# Mutating a nanobody against a Rhizobium DUF982 protein

The target is a DUF982 domain-containing protein from Rhizobium: MSDWTIPLHIRLPGQESPITVRGTGHAAALLAEKWPVTYGLAFENALASFAAVSEGELQADEAREAFIDAADAAGVRWSSEGEY

The starting binder is a nanobody (VHH): EVQLVESGGGLVQAGGSLRLFCAASGFSFSYYTMAWLRQAPGKRREWVADINPGGNTNYADSVKDRFTISRDNAKNTVSLQMNSLKPEDTAIYFCARGRYPYYSYYEYGEDDVRYWGQGTQVTVSS

Folding the sequences together gives this model.
């Protein structure tokens, strides 16, 4: 089951290889377990947007938008083009 | 694709009124705070008003009690009723959606606008 129309590739601090994120479930796990910043408006909005997707109030690609904002706020590099 | 299309601008005499409209598409409209911004010639774009999903509104001091922002979630539209217009209200008016769905533009500033339309010109003659 595809969650996002276009996958997102991120580089977490201290990791050499990019991670491919294909949907809100994987994004939520990353925010919970691996994220370098666990506070602030962008972080809280990303969590809220994932919940809103599960409730049918928000489209999955809109949660992708919120995840990108959380990455920007946390200094996590991202690309929507293919992996290297 | 997120689209915001403004309309209703024009030329009006000081003391007059205009109603601006914004048609929104490509996103879950009822989930987001929507805003109006404006840019006068030679000046920075400034926040005018916003309205959150619950209908709560905020206004810049310069337009308070003269302008009224409203939304219609069934039609995905935002309106700005502008009364008692002054020459200093002359600007291009933009409909906007911010980065954060629940926070008013007042709380996070103009740099947090993620999408805006091409704008509609309002000209108030003296």
């Amino acid at each position: 089951m595809s969650d996002w129309t276009i996958p997102l590739h991120i580089r977490l601090p201290g990791q050499e290889s990019p991670i491919t994120v294909r949907g809100t479930g994987h994004a939520a796990a990353l925010l919970a377990e691996k994220w370098p910043v666990t506070y602030g408006l962008a972080f809280e909005n990303a969590l809220a947007s994932f919940a809103a997707v599960s409730e049918g109030e928000l489209q999955a690609d809109e949660a992708r938008e919120a995840f990108i904002d959380a990455a920007d706020a946390a200094g996590v590099r991202w690309s929507s083009e293919g992996e290297y | 694709e997120v689209q915001l299309v403004e309309s209703g601008g024009g030329l009006v005499q000081a003391g007059g009124s205009l109603r601006l409209f914004c048609a929104a598409s490509g996103f879950s409209f009822s989930y987001y705070t929507m805003a109006w911004l404006r840019q006068a010639p030679g000046k920075r774009r400034e926040w005018v008003a916003d309205i959150n999903p619950g209908g709560n509104t905020n206004y810049a001091d310069s337009v308070k009690d003269r302008f009224t922002i409203s939304r219609d979630n069934a039609k995905n539209t935002v309106s700005l009723q502008m009364n008692s217009l002054k020459p200093e209200d002359t600007a291009i008016y933009f409909c906007a959606r911010g980065r954060y769905p629940y926070y008013s533009y007042y709380e996070y500033g103009e740099d947090d606008v993620r999408y805006w339309g091409q704008g509609t010109q309002v000209t108030v003659s003296s």

Residues are numbered sequentially along each chain, not by an antibody scheme. All structures and outcomes here are computed, and none is confirmed by experiment.

The site on the target is mostly helical. It offers an uncharged surface formed by L41, A42, N45, A48, S49, A52 and the loop residue L58, along with the acidic side chains E57, E62, E65 and D69.

In the starting binder's CDR1, S28 and Y32 hydrogen-bond to target E62, while Y31 and Y32 lie against target L58. In CDR3, Y100 and Y103 cover the area around target L41, and R97, R99, R114 and Y115 engage target E65 or D69. Each variant is made from the incumbent, the best design so far, and compared with it.

## 1. Y31V and R97K

Binder Y31 rests against target A52 and L58, and binder R97 forms a salt bridge with target E65. Adding Y31V and R97K should make binding much weaker, so the starting design stays.

The variant cannot be placed reliably on the target. Valine has less reach than tyrosine, and lysine keeps arginine's charge without its hydrogen-bonding geometry, so either could be responsible.

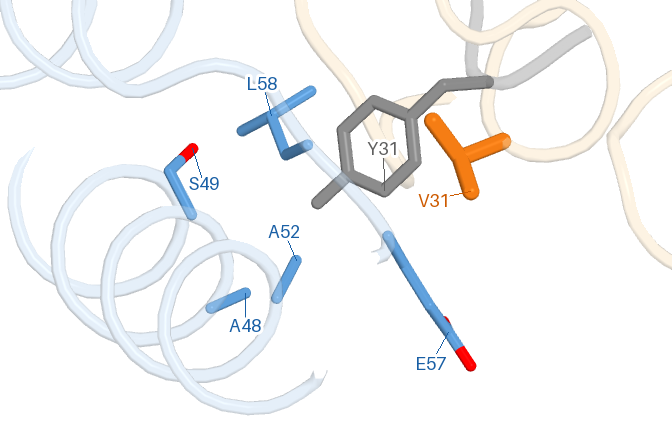
Y31V is shown with target A52, E57 and L58, with the old side chain gray, the new one orange and target residues blue. Only one of the repeated predictions is pictured each time, with dashes for its possible hydrogen bonds; the text counts only contacts that most of the models share.

## 2. Y31Q and Y103V

These mutations remove the binder rings that meet target A52 and L58 (Y31) and target L41 (Y103). Here the pair is predicted to lower binding sharply and is dropped.

No dependable binding mode emerges. Polar glutamine and short valine may cover these nonpolar spots poorly, though their effects cannot be separated.

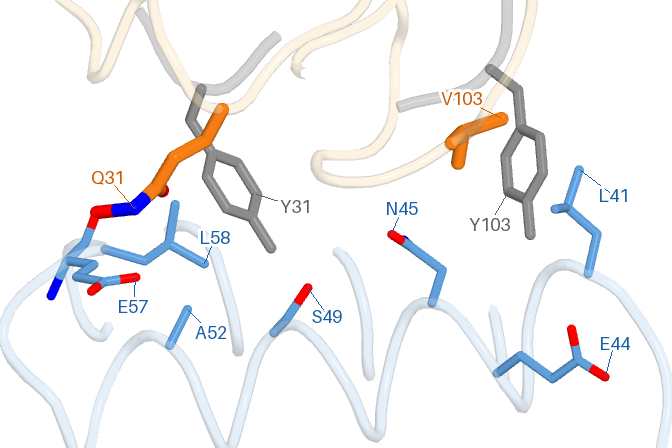
Y31Q and Y103V are shown with target L41, A52 and L58.

## 3. P101I

Binder P101, in CDR3, only grazes target N45. The computed verdict on P101I is stabilizing for binding, and this variant becomes the incumbent.

I101 makes a backbone hydrogen bond to target N45 and nestles against A48, S49 and L58. Binder Y31 trades target A52 for E57, and binder Y32 leaves target L58. Isoleucine supplies a branched nonpolar side chain and the backbone NH that proline lacks, and both plausibly help.

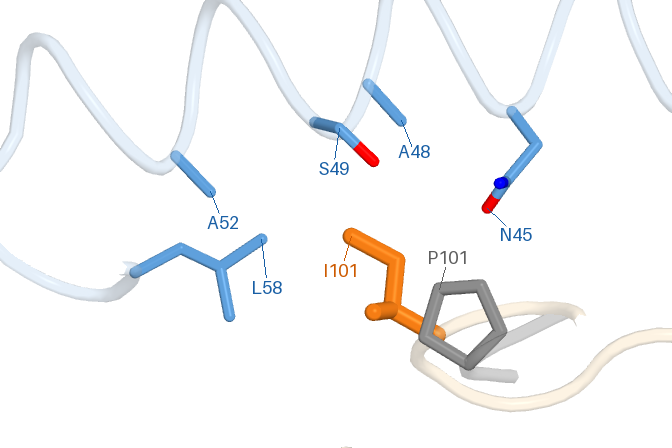
P101I is shown with target N45, A48, S49 and L58.

## 4. S28Y and I101D

Binder S28 hydrogen-bonds to target E62 through both backbone and side chain, while binder I101 covers target A48, S49 and L58. Adding S28Y and I101D should weaken binding greatly, and neither is kept.

The binder's position becomes uncertain. Tyrosine may crowd target E62, and aspartate would put a charge against a largely nonpolar patch.

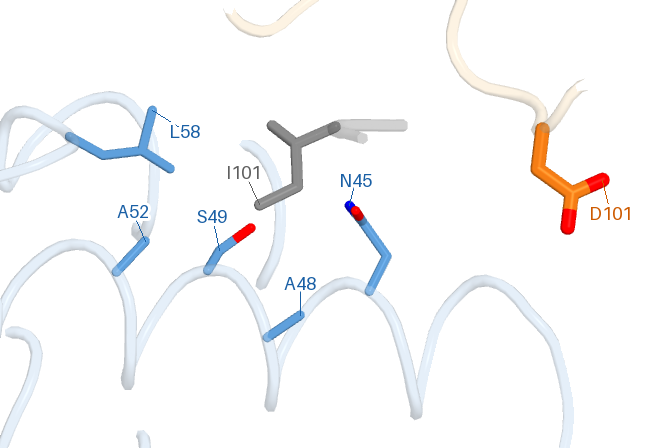
I101D is laid onto the earlier design's pose beside target N45, A48, S49 and L58.

## 5. F27V and S28A

Binder F27 brushes target E62, the hydrogen-bond partner of binder S28. Here F27V with S28A lowers predicted binding steeply, and the incumbent stands.

The complex has no trustworthy arrangement. Alanine lacks serine's hydroxyl, and valine may support the CDR1 loop less well than phenylalanine.

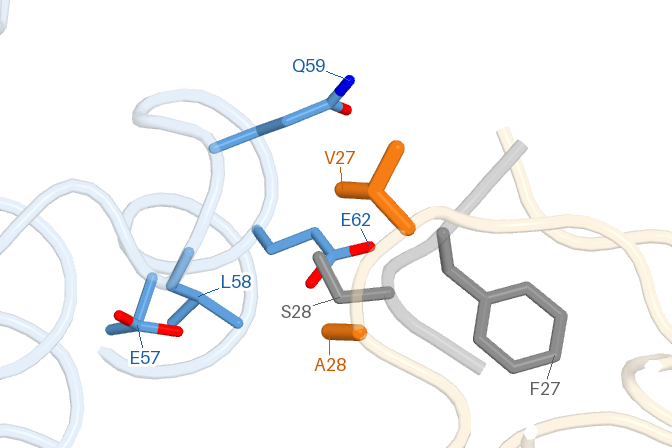
S28A and F27V are shown with target L58, Q59 and E62.

## 6. S28T and E107H

Binder S28 bonds to target E62, whereas binder E107, in CDR3, has no lasting contact. The predicted verdict on S28T with E107H is stabilizing, and both mutations join P101I in the incumbent.

T28 preserves the hydrogen bonds, and H107 stays off the target, so these contacts do not explain the gain. Threonine might stiffen the loop, or removing a negative charge might ease the approach to an acidic site.

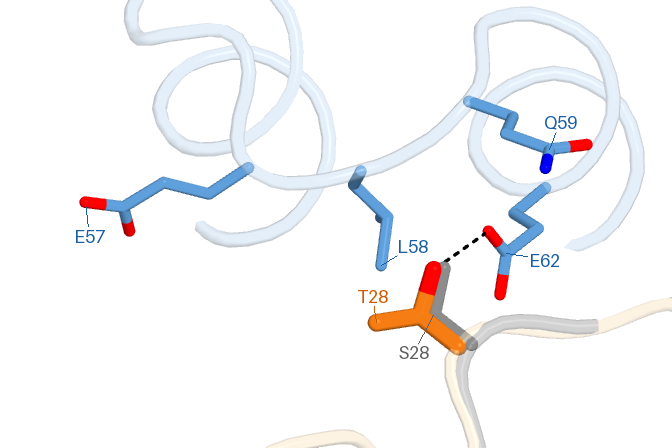
S28T is shown with target L58, Q59 and E62.

## 7. F27W and T28W

Binder F27 lightly meets target E62, and binder T28 hydrogen-bonds to it. Putting tryptophan at both positions should make binding far weaker, so the variant is discarded.

It finds no convincing fit. Adjacent indole rings may be too bulky here, and position 28 also gives up its hydroxyl.

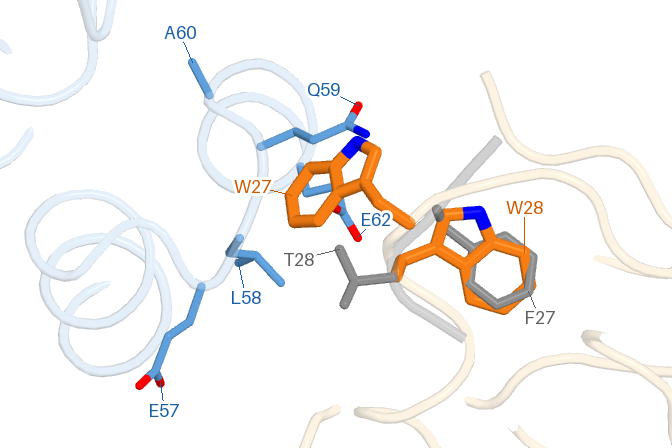
T28W and F27W are laid onto the earlier design's pose near target L58, Q59 and E62.

## 8. Y31N and I101L

In the incumbent, Y31 hydrogen-bonds to target E57 and leans on E57 and L58, while binder I101 covers target A48, S49 and L58. Here Y31N with I101L is expected to lower binding greatly and is set aside.

N31 bonds to the backbone of target E57 but loses the ring's packing. L101 keeps the backbone bond to target N45 but loses A48, while binder Y32 regains target L58. Reduced packing at either mutated position may explain the decline.

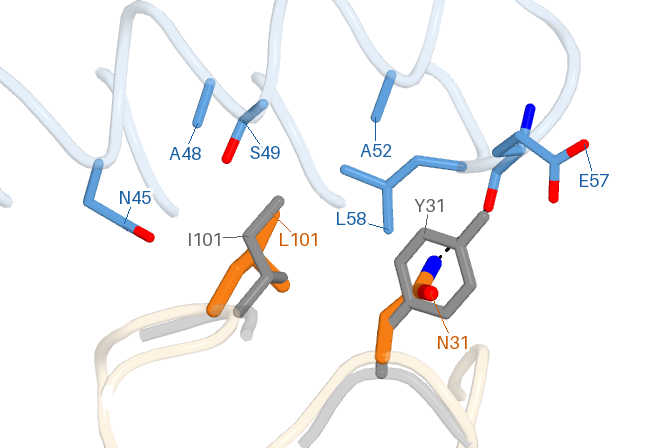
I101L and Y31N are shown with target N45, A48, E57 and L58.

## 9. Y100M and R114E

Binder Y100 lies across target L41, A42 and N45. Binder R114 contacts target E65 and forms a salt bridge with D69. The computed verdict on Y100M with R114E is strongly destabilizing, and the incumbent remains.

No reliable placement results. Glutamate would probably be repelled by the target's acids, and methionine may be a poor substitute for a broad ring.

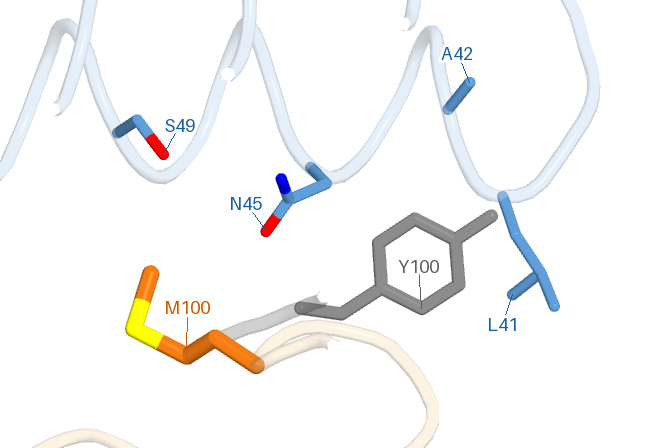
Y100M is laid onto the earlier design's pose beside target L41, A42 and N45.

## 10. R114Y

This mutation alone replaces the binder arginine that lies along target E65 and pairs with D69. Adding R114Y should make binding weaker, so arginine stays.

Y114 holds no persistent contact, although binder R99 now also presses against target D69. The lost salt bridge and packing are the likely cost, since neutral tyrosine cannot form an ion pair.

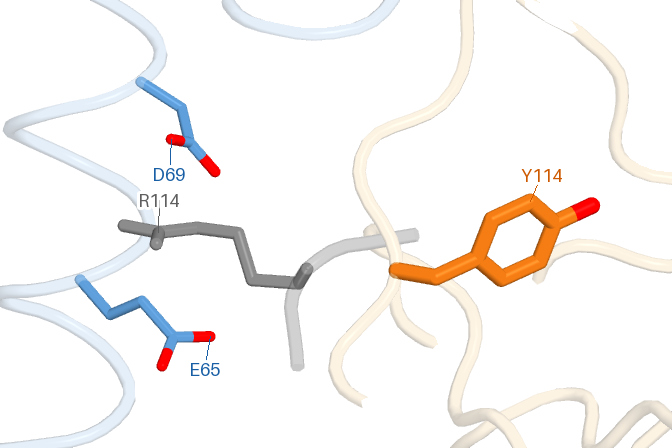
R114Y is shown with target E65 and D69.

## 11. T28Y and R97I

Binder T28 bonds to target E62, and binder R97 pairs with target E65. Here T28Y with R97I sharply lowers modelled binding and is not retained.

The binding mode is unresolved. Isoleucine cannot form a salt bridge, and tyrosine probably holds its hydroxyl too far out to stand in for threonine.

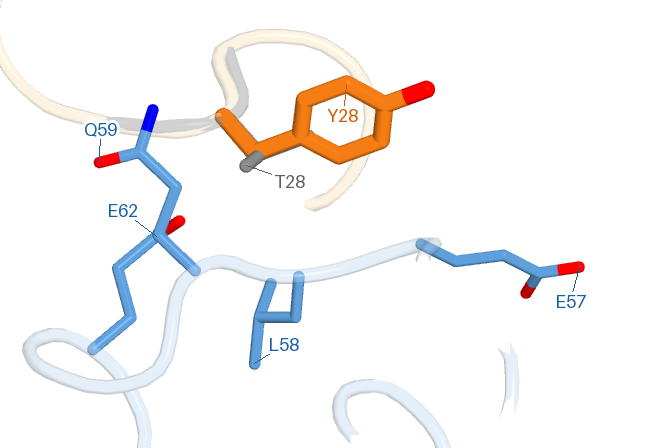
T28Y is laid onto the earlier design's pose near target L58, Q59 and E62.

## 12. I101Y and Y102F

Binder I101 sits against target A48, S49 and L58, while binder Y102 skims target A52 and E57. The predicted verdict on I101Y with Y102F is strongly destabilizing, and neither carries forward.

Y101 keeps the backbone bond to target N45, exchanges S49 for A52 and hydrogen-bonds to E57. Meanwhile, binder Y31 loses its bond to target E57, and binder R114 leaves target E65. The larger ring may win its contacts at its neighbours' expense, though Y102F could also contribute.

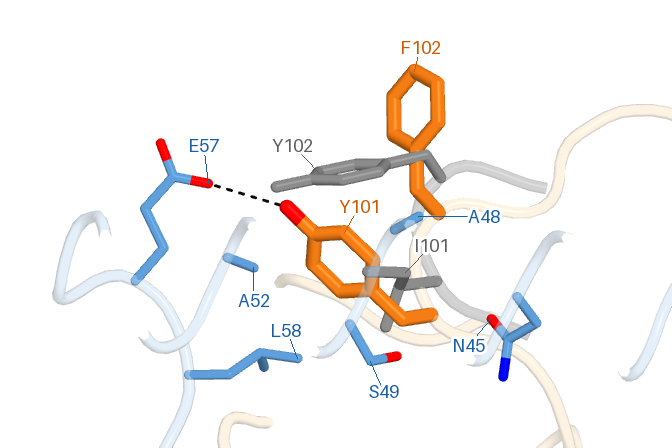
I101Y and Y102F are shown with target N45, A48, A52, E57 and L58.

## 13. Y102L and Y108F

In CDR3, binder Y102 has only glancing contact with target A52 and E57, and binder Y108 has no consistent partner. Adding Y102L and Y108F should make binding much tighter, and both enter the incumbent.

Neither new side chain steadily meets the target, so direct contacts do not explain the result. A change in the loop's preferred shape is possible, but neither mutation can be credited alone.

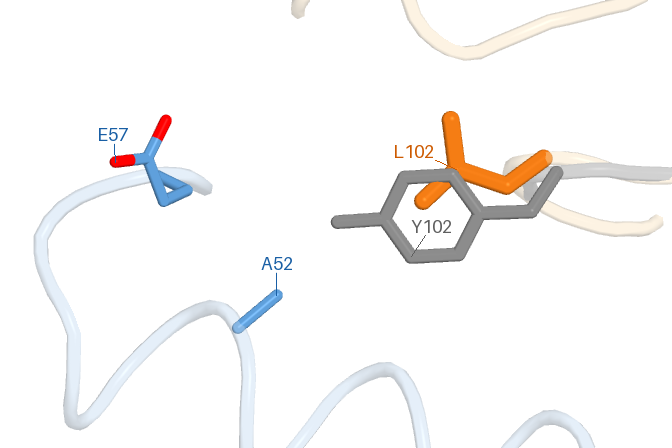
Y102L is shown with target A52 and E57.

## 14. R99N and I101M

Binder R99 forms a salt bridge with target D69, and binder I101 occupies the patch around target A48. Here R99N with I101M is predicted to lower binding heavily, leaving the incumbent in place.

The variant settles into no clear position. Asparagine is short and uncharged, and flexible methionine may fit less snugly than isoleucine.

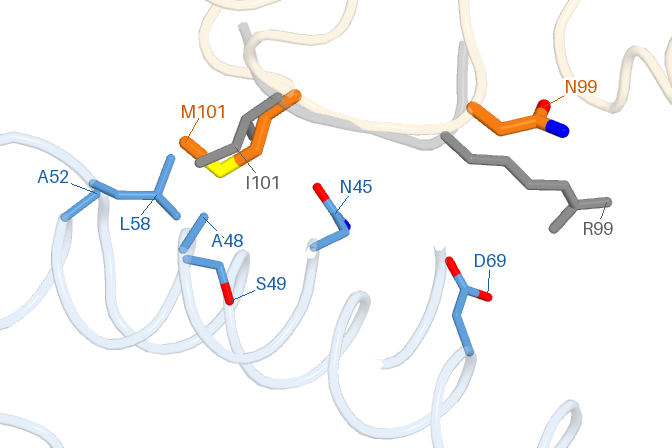
I101M and R99N are shown with target A48, S49, L58 and D69.

## 15. F27K and T28R

Binder F27 now grazes target Q59 and E62, while binder T28 touches target L58 and bonds to E62. The computed verdict on F27K with T28R is strongly destabilizing, and both are dropped.

The predicted geometry is unreliable. Although nearby target residues are acidic, a close fit for this part of CDR1 probably matters more than added positive charge.

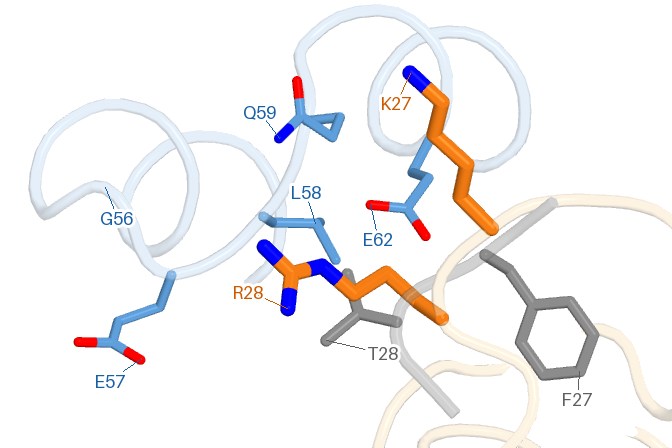
T28R and F27K are shown with target E57, L58, Q59 and E62.

## 16. Y100L and I101Q

Binder Y100 covers target L41, A42 and N45, and binder I101 covers target A48, S49 and L58. Adding Y100L and I101Q should make binding much weaker, so the incumbent holds.

The binder shifts: L100 moves to target S49 and L58, binder L102 reaches target A48 and S49, and Q101 merely brushes target N45. Binder Y103 loses target L41, and binder Y31 loses its bond to target E57. This suggests that the replaced pair helps align CDR3 on the target.

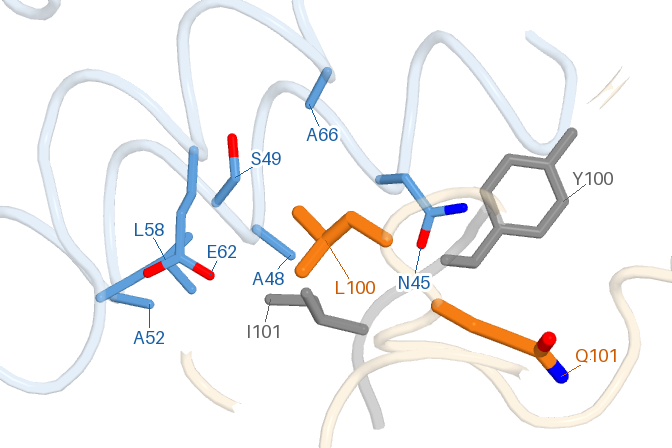
Y100L and I101Q are shown with target N45, A48, S49 and L58.

## 17. Y32Q and R97E

Binder Y32 hydrogen-bonds to target E62, and binder R97 pairs with target E65. Here Y32Q with R97E lowers expected binding severely and is discarded.

No credible arrangement is found. The charge reversal likely turns attraction into repulsion, and glutamine may fall short of target E62.

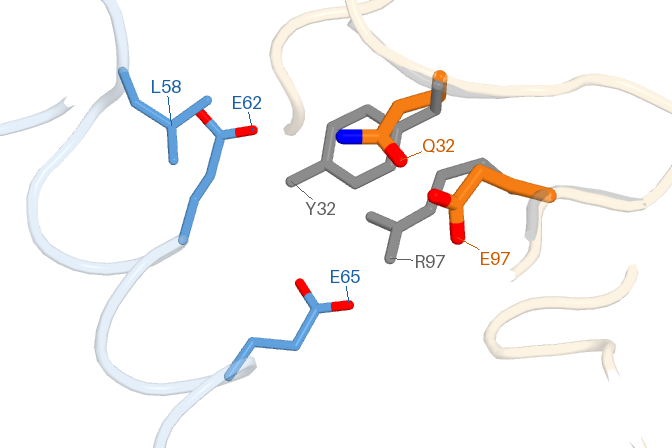
Y32Q and R97E are laid onto the earlier design's pose beside target L58, E62 and E65.

## 18. I101P and Y106V

Binder I101 contributes side-chain packing and a backbone bond to target N45, whereas binder Y106 has no sustained contact. The predicted verdict on I101P with Y106V is strongly destabilizing, and neither is kept.

The binder cannot be positioned with confidence. Proline presumably undoes the gain of variant 3, but the starting design docks with proline here, so Y106V or the intervening mutations may also matter.

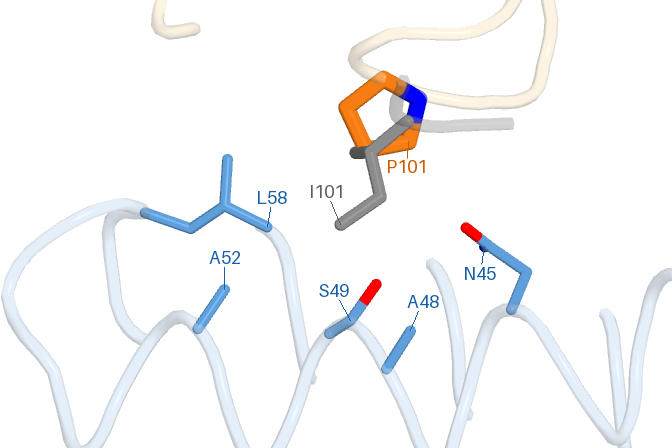
I101P is shown with target N45, A48, S49 and L58.

## 19. Y31F

Binder Y31 hydrogen-bonds to target E57 and rests on E57 and L58. Adding Y31F, which removes only the hydroxyl, should leave binding about the same, and the incumbent stays.

F31 keeps the packing without the hydrogen bond. The hydroxyl therefore seems to add little, perhaps because water competes for the same partners.

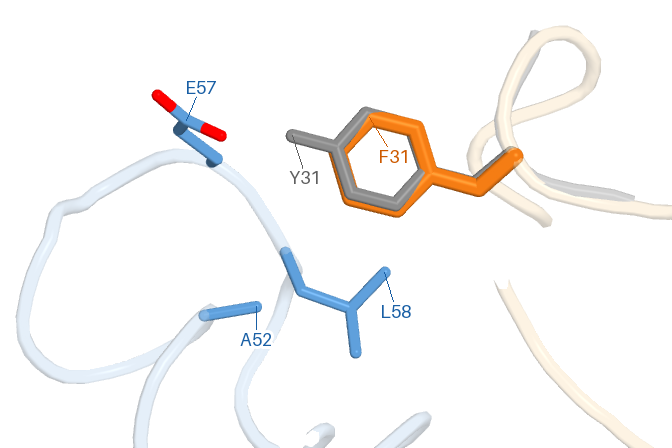
Y31F is shown with target A52, E57 and L58.

## The resulting design and the target's preferences

The best design overall is variant 13, which carries S28T, P101I, Y102L, E107H and Y108F. It is predicted to bind far better than the starting nanobody, with a confidently modelled interface.

Its sequence is: EVQLVESGGGLVQAGGSLRLFCAASGFTFSYYTMAWLRQAPGKRREWVADINPGGNTNYADSVKDRFTISRDNAKNTVSLQMNSLKPEDTAIYFCARGRYILYSYYHFGEDDVRYWGQGTQVTVSS

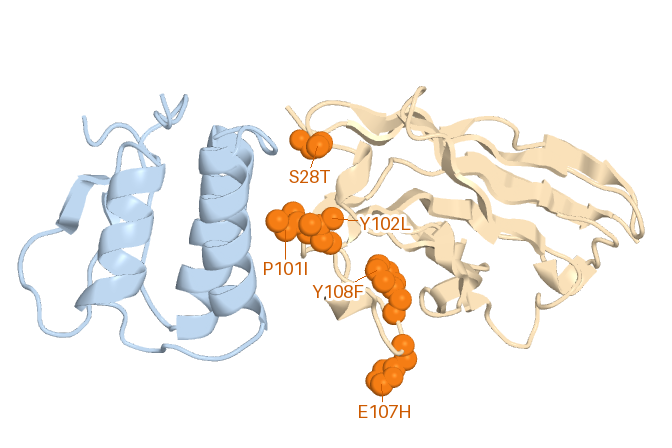
The whole final complex is shown with the target pale blue, the binder pale orange and the side chains that differ from the start as orange spheres.

On the target's uncharged surface, the predictions favor aromatic and branched nonpolar side chains. Binder Y100 and Y103 cover the region around target L41. Binder I101, the only improvement isolated by a single mutation, fits against target A48, S49 and L58 and bonds through its backbone to N45.

At the acidic residues, they favor a small hydroxyl-bearing side chain at binder position 28 and tyrosine at 32, both facing target E62. They also favor keeping binder R97 and Y115 against target E65, and binder R99 and R114 against target D69. At binder position 31, either tyrosine or phenylalanine serves over target E57 and L58.

The predictions argue against bulk at binder position 28, loss of the rings at 31 and 100, replacement of I101, and removal or reversal of the arginine charges. Apart from R114Y, these warnings come from paired mutations, so each position's share remains uncertain.